The target is a bacterial ferritin-like domain-containing protein.

Target sequence: MTNVQLNENELWLLSFYRHSEIQGALFFGKVAQTIPDGEIQCDITRHFADESQHARYWTNCITQLGYMPLKLNNGYQDKYFKAAGVPHSLMEVLAITQVFEVRAIRQYGLHLQATNIHPVIEETLKKIMEDEKWHLSWVDQALKEMESQYGQEKIATTIKKYRHADQIVFEETMREHEDRIQAIISSVN

Starting minibinder sequence: SDIYEGLTEDQAELLREAIEEYREKKASGKNLEEIEQEFTFAVRFILADLPDKAEEIIREVLR

All structures and outcomes described here are computed predictions, untested by experiment.

## Round 1: Glu13Lys

Glu13, in the binder's first helix, forms a salt bridge with target Lys82. Mutating it to lysine leaves predicted affinity essentially unchanged, and the starting design remains the baseline. Two positive charges now sit close together at no evident cost, suggesting that the bridge contributes little.

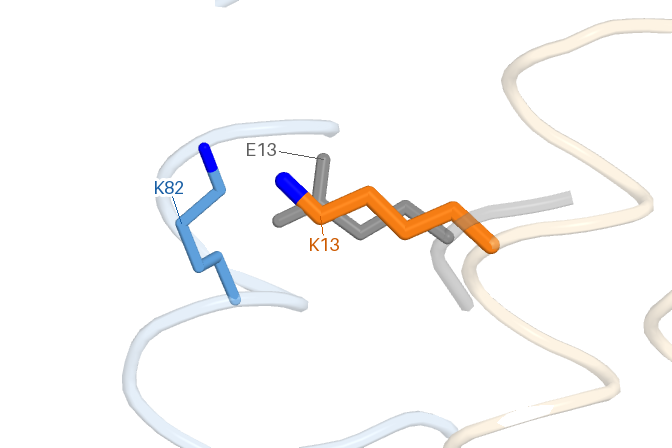
Glu13Lys beside target Lys82, with the old side chain gray, the new one orange and target residues blue. Each close-up shows one of several predicted models, with close polar atoms joined by dashes; the text goes by what most predictions agree on, which may be fewer bonds.

## Round 2: Ala48Ser

Ala48, in a binder loop, rests against target Lys30. With serine here, the modelled interaction gets stronger, and the mutation joins the baseline. Ser48 hydrogen-bonds to Lys30, as do the backbones of binder Phe45 and Ile46, although Phe45 loses contact with target Val31. The small hydroxyl probably helps hold the lysine among several polar partners.

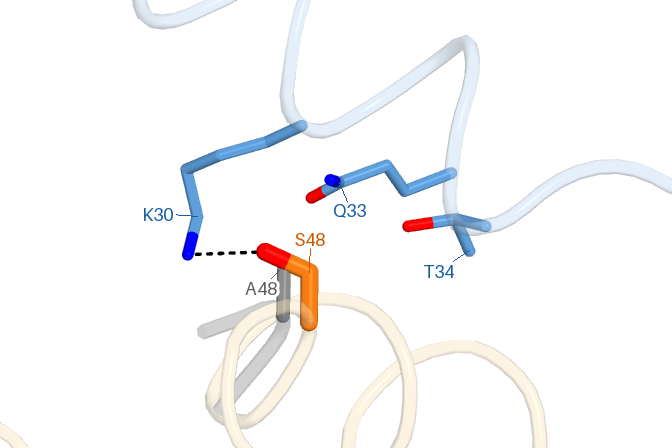
Ala48Ser with target Lys30, Gln33 and Thr34.

## Round 3: Arg44Glu and Ile46Asp

In the binder's second helix, Arg44 grazes target Thr34, while Ile46 lies against target Val86 and bonds through its backbone to Lys30. Making both acidic is predicted to impair binding severely, and the pair is dropped. No reliable bound arrangement emerges. A carboxylate beside nonpolar Val86 may be costly, but the two effects cannot be separated here.

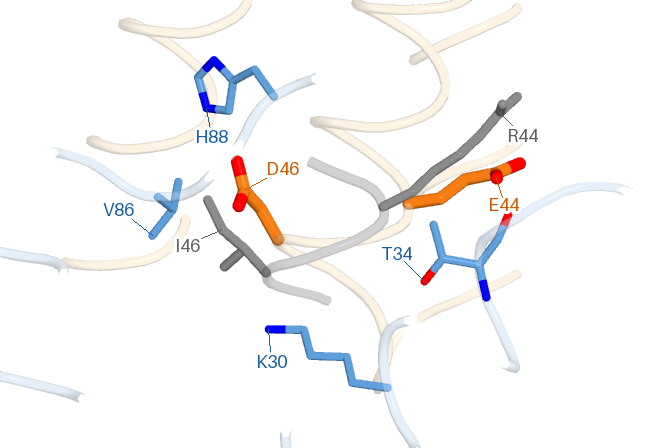
Arg44Glu and Ile46Asp with target Lys30, Thr34, Val86 and His88.

## Round 4: Glu38Ser and Ile46Met

Binder Glu38, also in the second helix, leans on target His88, and Ile46 meets target Val86 and Lys30. With serine and methionine in their places, predicted affinity decreases sharply, so the baseline stands. The new side chains still touch His88 and Val86, but position 46 loses its backbone bond to Lys30. Binder Glu21 no longer packs against His88, and binder Glu34 loses its salt bridge to target Lys154. Either mutation could be responsible.

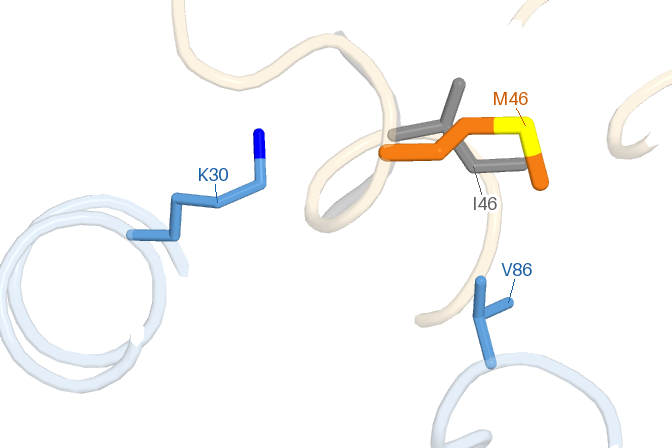
Ile46Met with target Lys30 and Val86.

## Round 5: Glu38Thr

Binder Glu38, against target His88, now changes alone to threonine. This is predicted to destabilize the complex greatly and is not kept. Thr38 still touches His88, which gains packing from binder Ala42 and loses it from Glu21, as in the previous round. A short side chain at position 38 may alter how the histidine is seated.

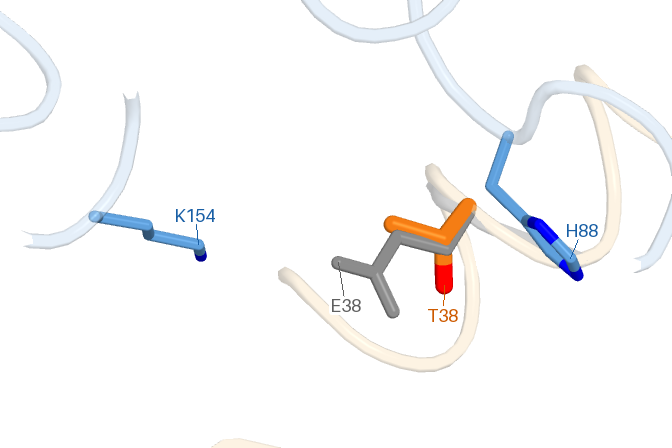
Glu38Thr with target His88 and Lys154.

## Round 6: Ala42His and Ser48Asn

Ala42, in the binder's second helix, only brushes target Val86, Pro87 and His88, while Ser48 bonds to target Lys30. The modelled interaction gets much weaker with the two mutations, and neither is retained. His42 hydrogen-bonds to His88, and Asn48 to target Lys30 and Gln33, but binder Leu14 and Phe41 part from target Val86 and Ile35, respectively. Added bulk at either site may disturb the surrounding fit.

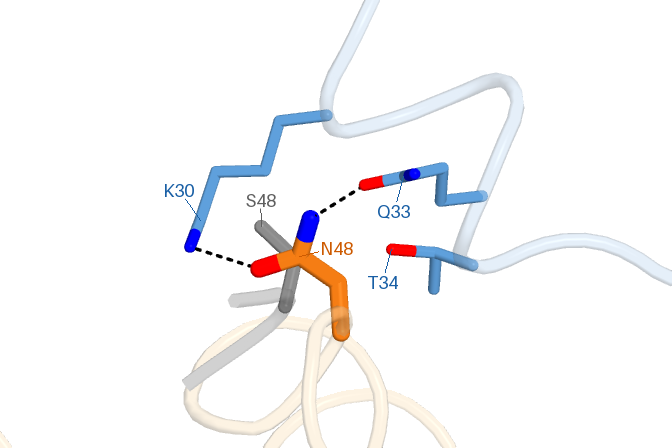
Ser48Asn with target Lys30, Gln33 and Thr34.

## Round 7: Phe41Asn and Ala42Ile

Phe41, in the binder's second helix, nestles among target Thr34, Ile35, Pro87, His88, Ser89, Leu90 and Val93, whereas its neighbour Ala42 scarcely reaches the target. Predicted affinity decreases steeply when both are mutated, leaving the baseline as it is. The binder can no longer be placed with confidence. Removing a ring from a largely nonpolar pocket is a plausible cause, though Ile42 may contribute.

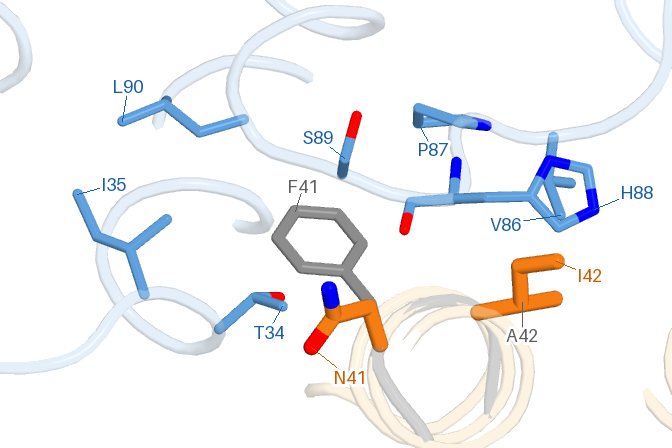
Phe41Asn and Ala42Ile laid onto the baseline's pose, with target Thr34, Ile35 and Val86 through Leu90.

## Round 8: Ala42Gln

Binder Ala42, at the fringe of target Val86, Pro87 and His88, becomes glutamine. The mutation is predicted to improve binding and is carried forward. Gln42 lies against Val86 and His88, hydrogen-bonding to the valine's backbone and to the histidine, while binder Phe41 loses touch with target Ile35. A flexible side chain ending in an amide seems well suited to reach this loop's polar groups.

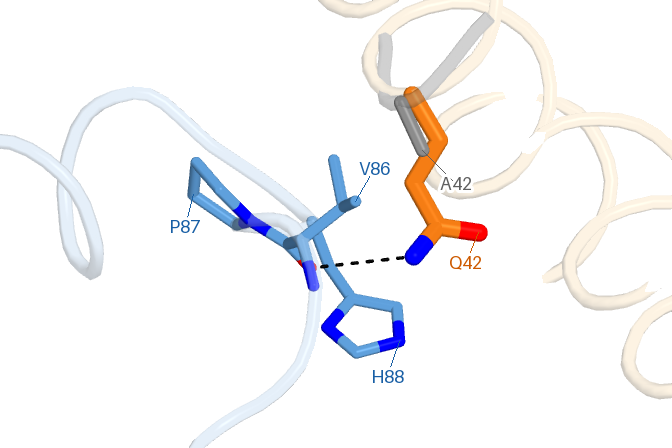
Ala42Gln with target Val86, Pro87 and His88.

## Round 9: Ile57Val

Ile57, in the binder's third helix, has no lasting contact with the target. Trimming it to valine leaves the modelled interaction about as strong, and the baseline keeps isoleucine. Val57 is likewise out of contact, which probably explains the indifference.

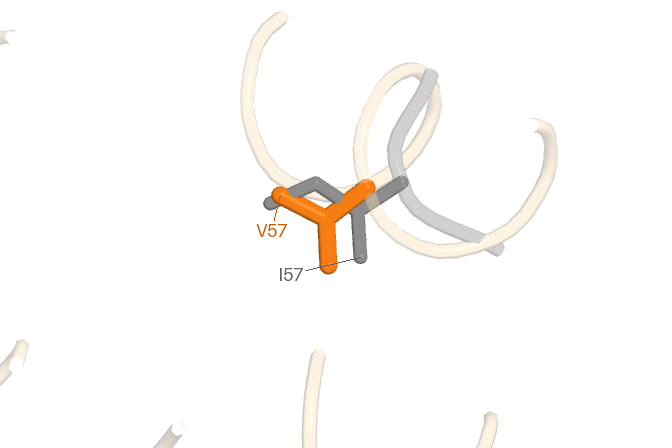
Ile57Val, with no target residue near enough to be drawn.

## Round 10: Glu21Arg

From the binder's first helix, Glu21 touches and hydrogen-bonds to target His88. Arginine here is predicted to destabilize the complex markedly and is discarded. Arg21 keeps both kinds of contact, but binder Gln42 and Ile46 no longer pack against target Val86. The longer, positive side chain may reach the histidine at the expense of the neighbouring fit.

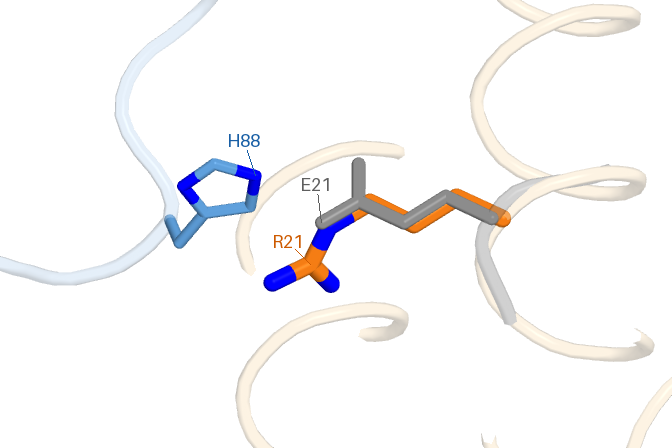
Glu21Arg beside target His88.

## Round 11: Phe41Leu

Binder Phe41, surrounded by target Thr34, Pro87 through Leu90 and Val93, changes alone to leucine. The modelled interaction gets far weaker, so phenylalanine stays. The variant has no dependable placement on the target. Hydrophobicity alone appears insufficient, and the pocket probably needs the ring's size and flat shape.

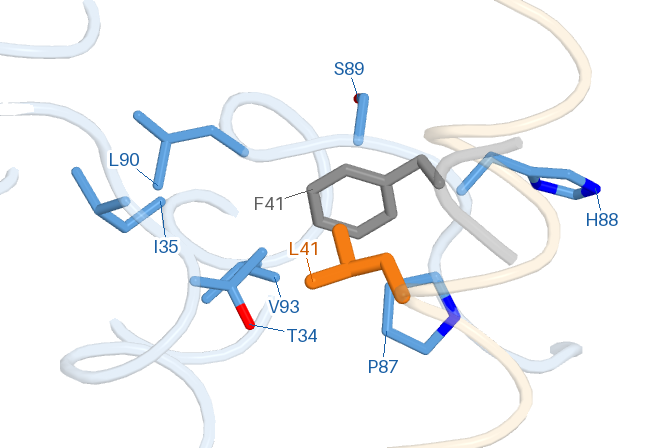
Phe41Leu with target Thr34, Ile35, Pro87 through Leu90 and Val93.

## Round 12: Leu14Gln and Glu38Gln

Leu14, in the binder's first helix, contacts target Val86, and Glu38 contacts target His88. When both become glutamine, predicted affinity increases, and the pair enters the baseline. Each keeps the same partner, so the contacts do not explain the gain, and neither mutation can be credited alone. Unlike serine or threonine, Gln38 preserves glutamate's length, suggesting that reach matters more there than charge.

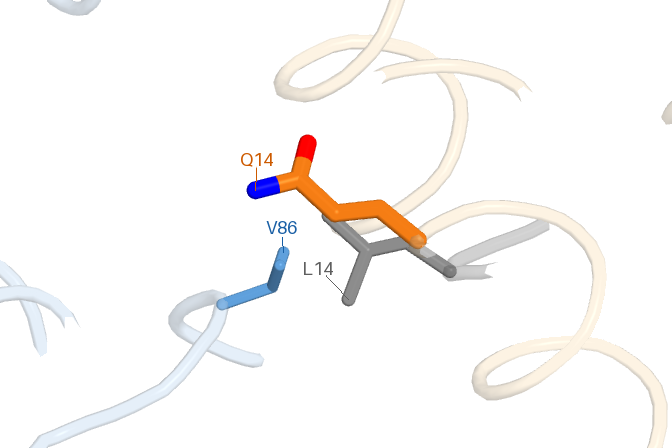
Leu14Gln beside target Val86.

## Round 13: Arg44Glu

Binder Arg44, in glancing contact with target Thr34, now has its charge reversed alone. This is predicted to impair binding, and arginine is retained. Glu44 likewise only skims Thr34. Binder Phe45 and Ser48 gain packing against target Phe81 and Lys30, respectively, but binder Asp10 approaches the like-charged target Asp78. Less favorable electrostatics is a possible cause, though the local contact offers no explanation.

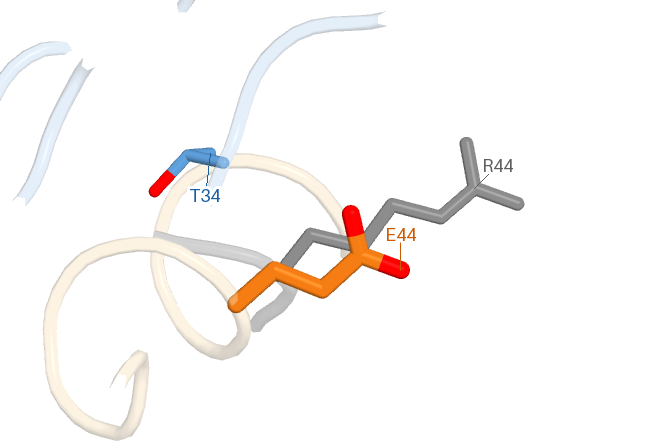
Arg44Glu beside target Thr34.

## Round 14: Lys25Ser and Ser48Thr

Lys25, in the binder's first helix, just reaches target His88, and Ser48 in this baseline hydrogen-bonds to target Gln33. With both mutated, the modelled interaction gets weaker, and the baseline holds. Ser25 makes no persistent contact, while Thr48 bonds to and rests on target Lys30 instead of Gln33. Binder Asp10 again nears target Asp78. The loss could reflect either the shortened side chain or threonine's extra methyl group.

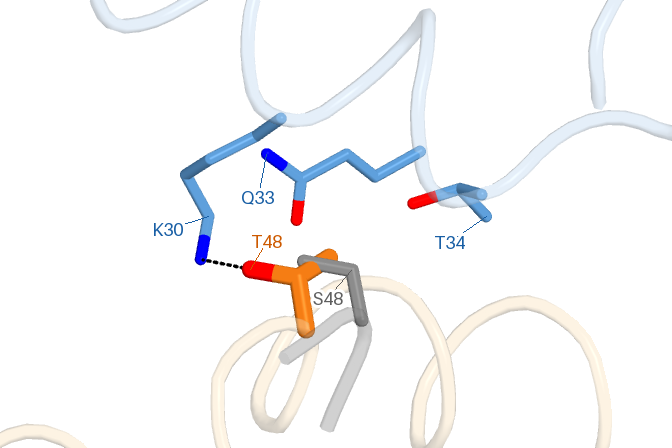
Ser48Thr with target Lys30, Gln33 and Thr34.

## Round 15: Ser48Leu

Binder Ser48, the hydrogen-bond partner of target Gln33, becomes leucine. Predicted affinity decreases greatly, and serine remains. Leu48 lies against target Lys30 and Gln33, but its side chain cannot hydrogen-bond, and the backbone bond from binder Ile46 to Lys30 disappears. A bulky nonpolar group probably disrupts this polar patch.

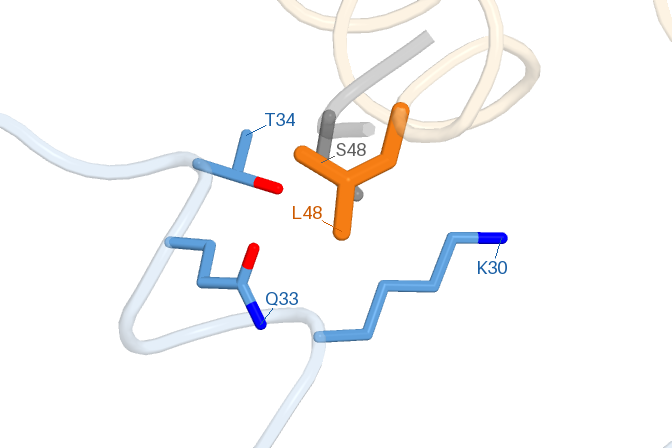
Ser48Leu with target Lys30, Gln33 and Thr34.

## Round 16: Glu21Asn

Binder Glu21, which rests on and bonds to target His88, becomes asparagine. The mutation is predicted to destabilize the complex and is set aside. Asn21 makes no sustained contact with the target, probably because it is too short to reach the histidine.

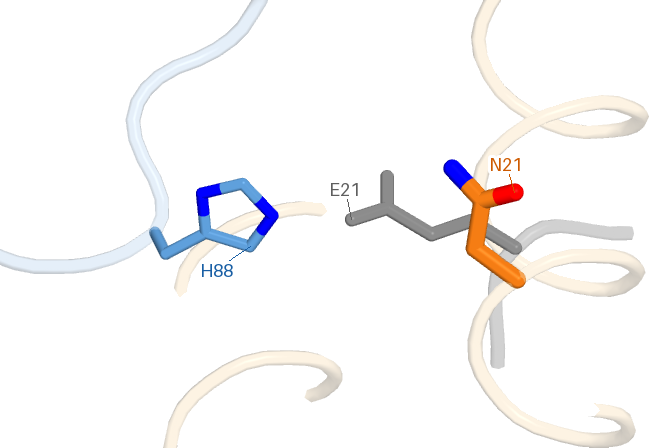
Glu21Asn beside target His88.

## What the predictions favor

The best design is the baseline from round 12, carrying Leu14Gln, Glu38Gln, Ala42Gln and Ala48Ser. Its predicted binding is far stronger than that of the starting design, and its interface is modelled with confidence.

Final sequence: SDIYEGLTEDQAEQLREAIEEYREKKASGKNLEEIEQQFTFQVRFILSDLPDKAEEIIREVLR

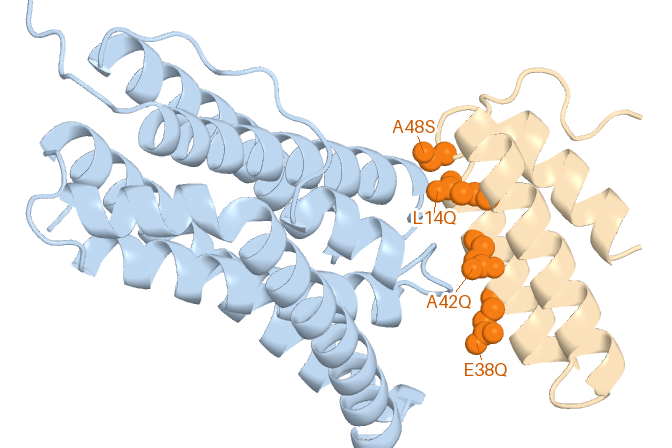
The final complex, with the target pale blue, the binder pale orange and side chains that differ from the start as orange spheres.

The predictions favor a binder that engages the target loop from Val86 to Ser89 together with the helix bearing Lys30. Phenylalanine at binder position 41 fills the pocket beside target Leu90 and Val93. Binder Phe45, never itself varied, covers target Phe27, Lys30, Val86 and Pro87, while Ile46 adds nonpolar contact with Val86, and both offer their backbones to Lys30.

Around target His88, the favored binder side chains are long and polar: glutamate at 21, glutamine or glutamate at 38, and glutamine at 42, which also bonds to the loop's backbone. Glutamine is accommodated at binder position 14, and a small hydrogen-bonding serine suits position 48, beside target Lys30 and Gln33.

The predictions argue against replacing the binder's ring at 41, shortening 21 or 38, or placing arginine at 21, glutamate at 44 or leucine at 48. Replacements for Ile46 also fare poorly, though they are tested only alongside other mutations.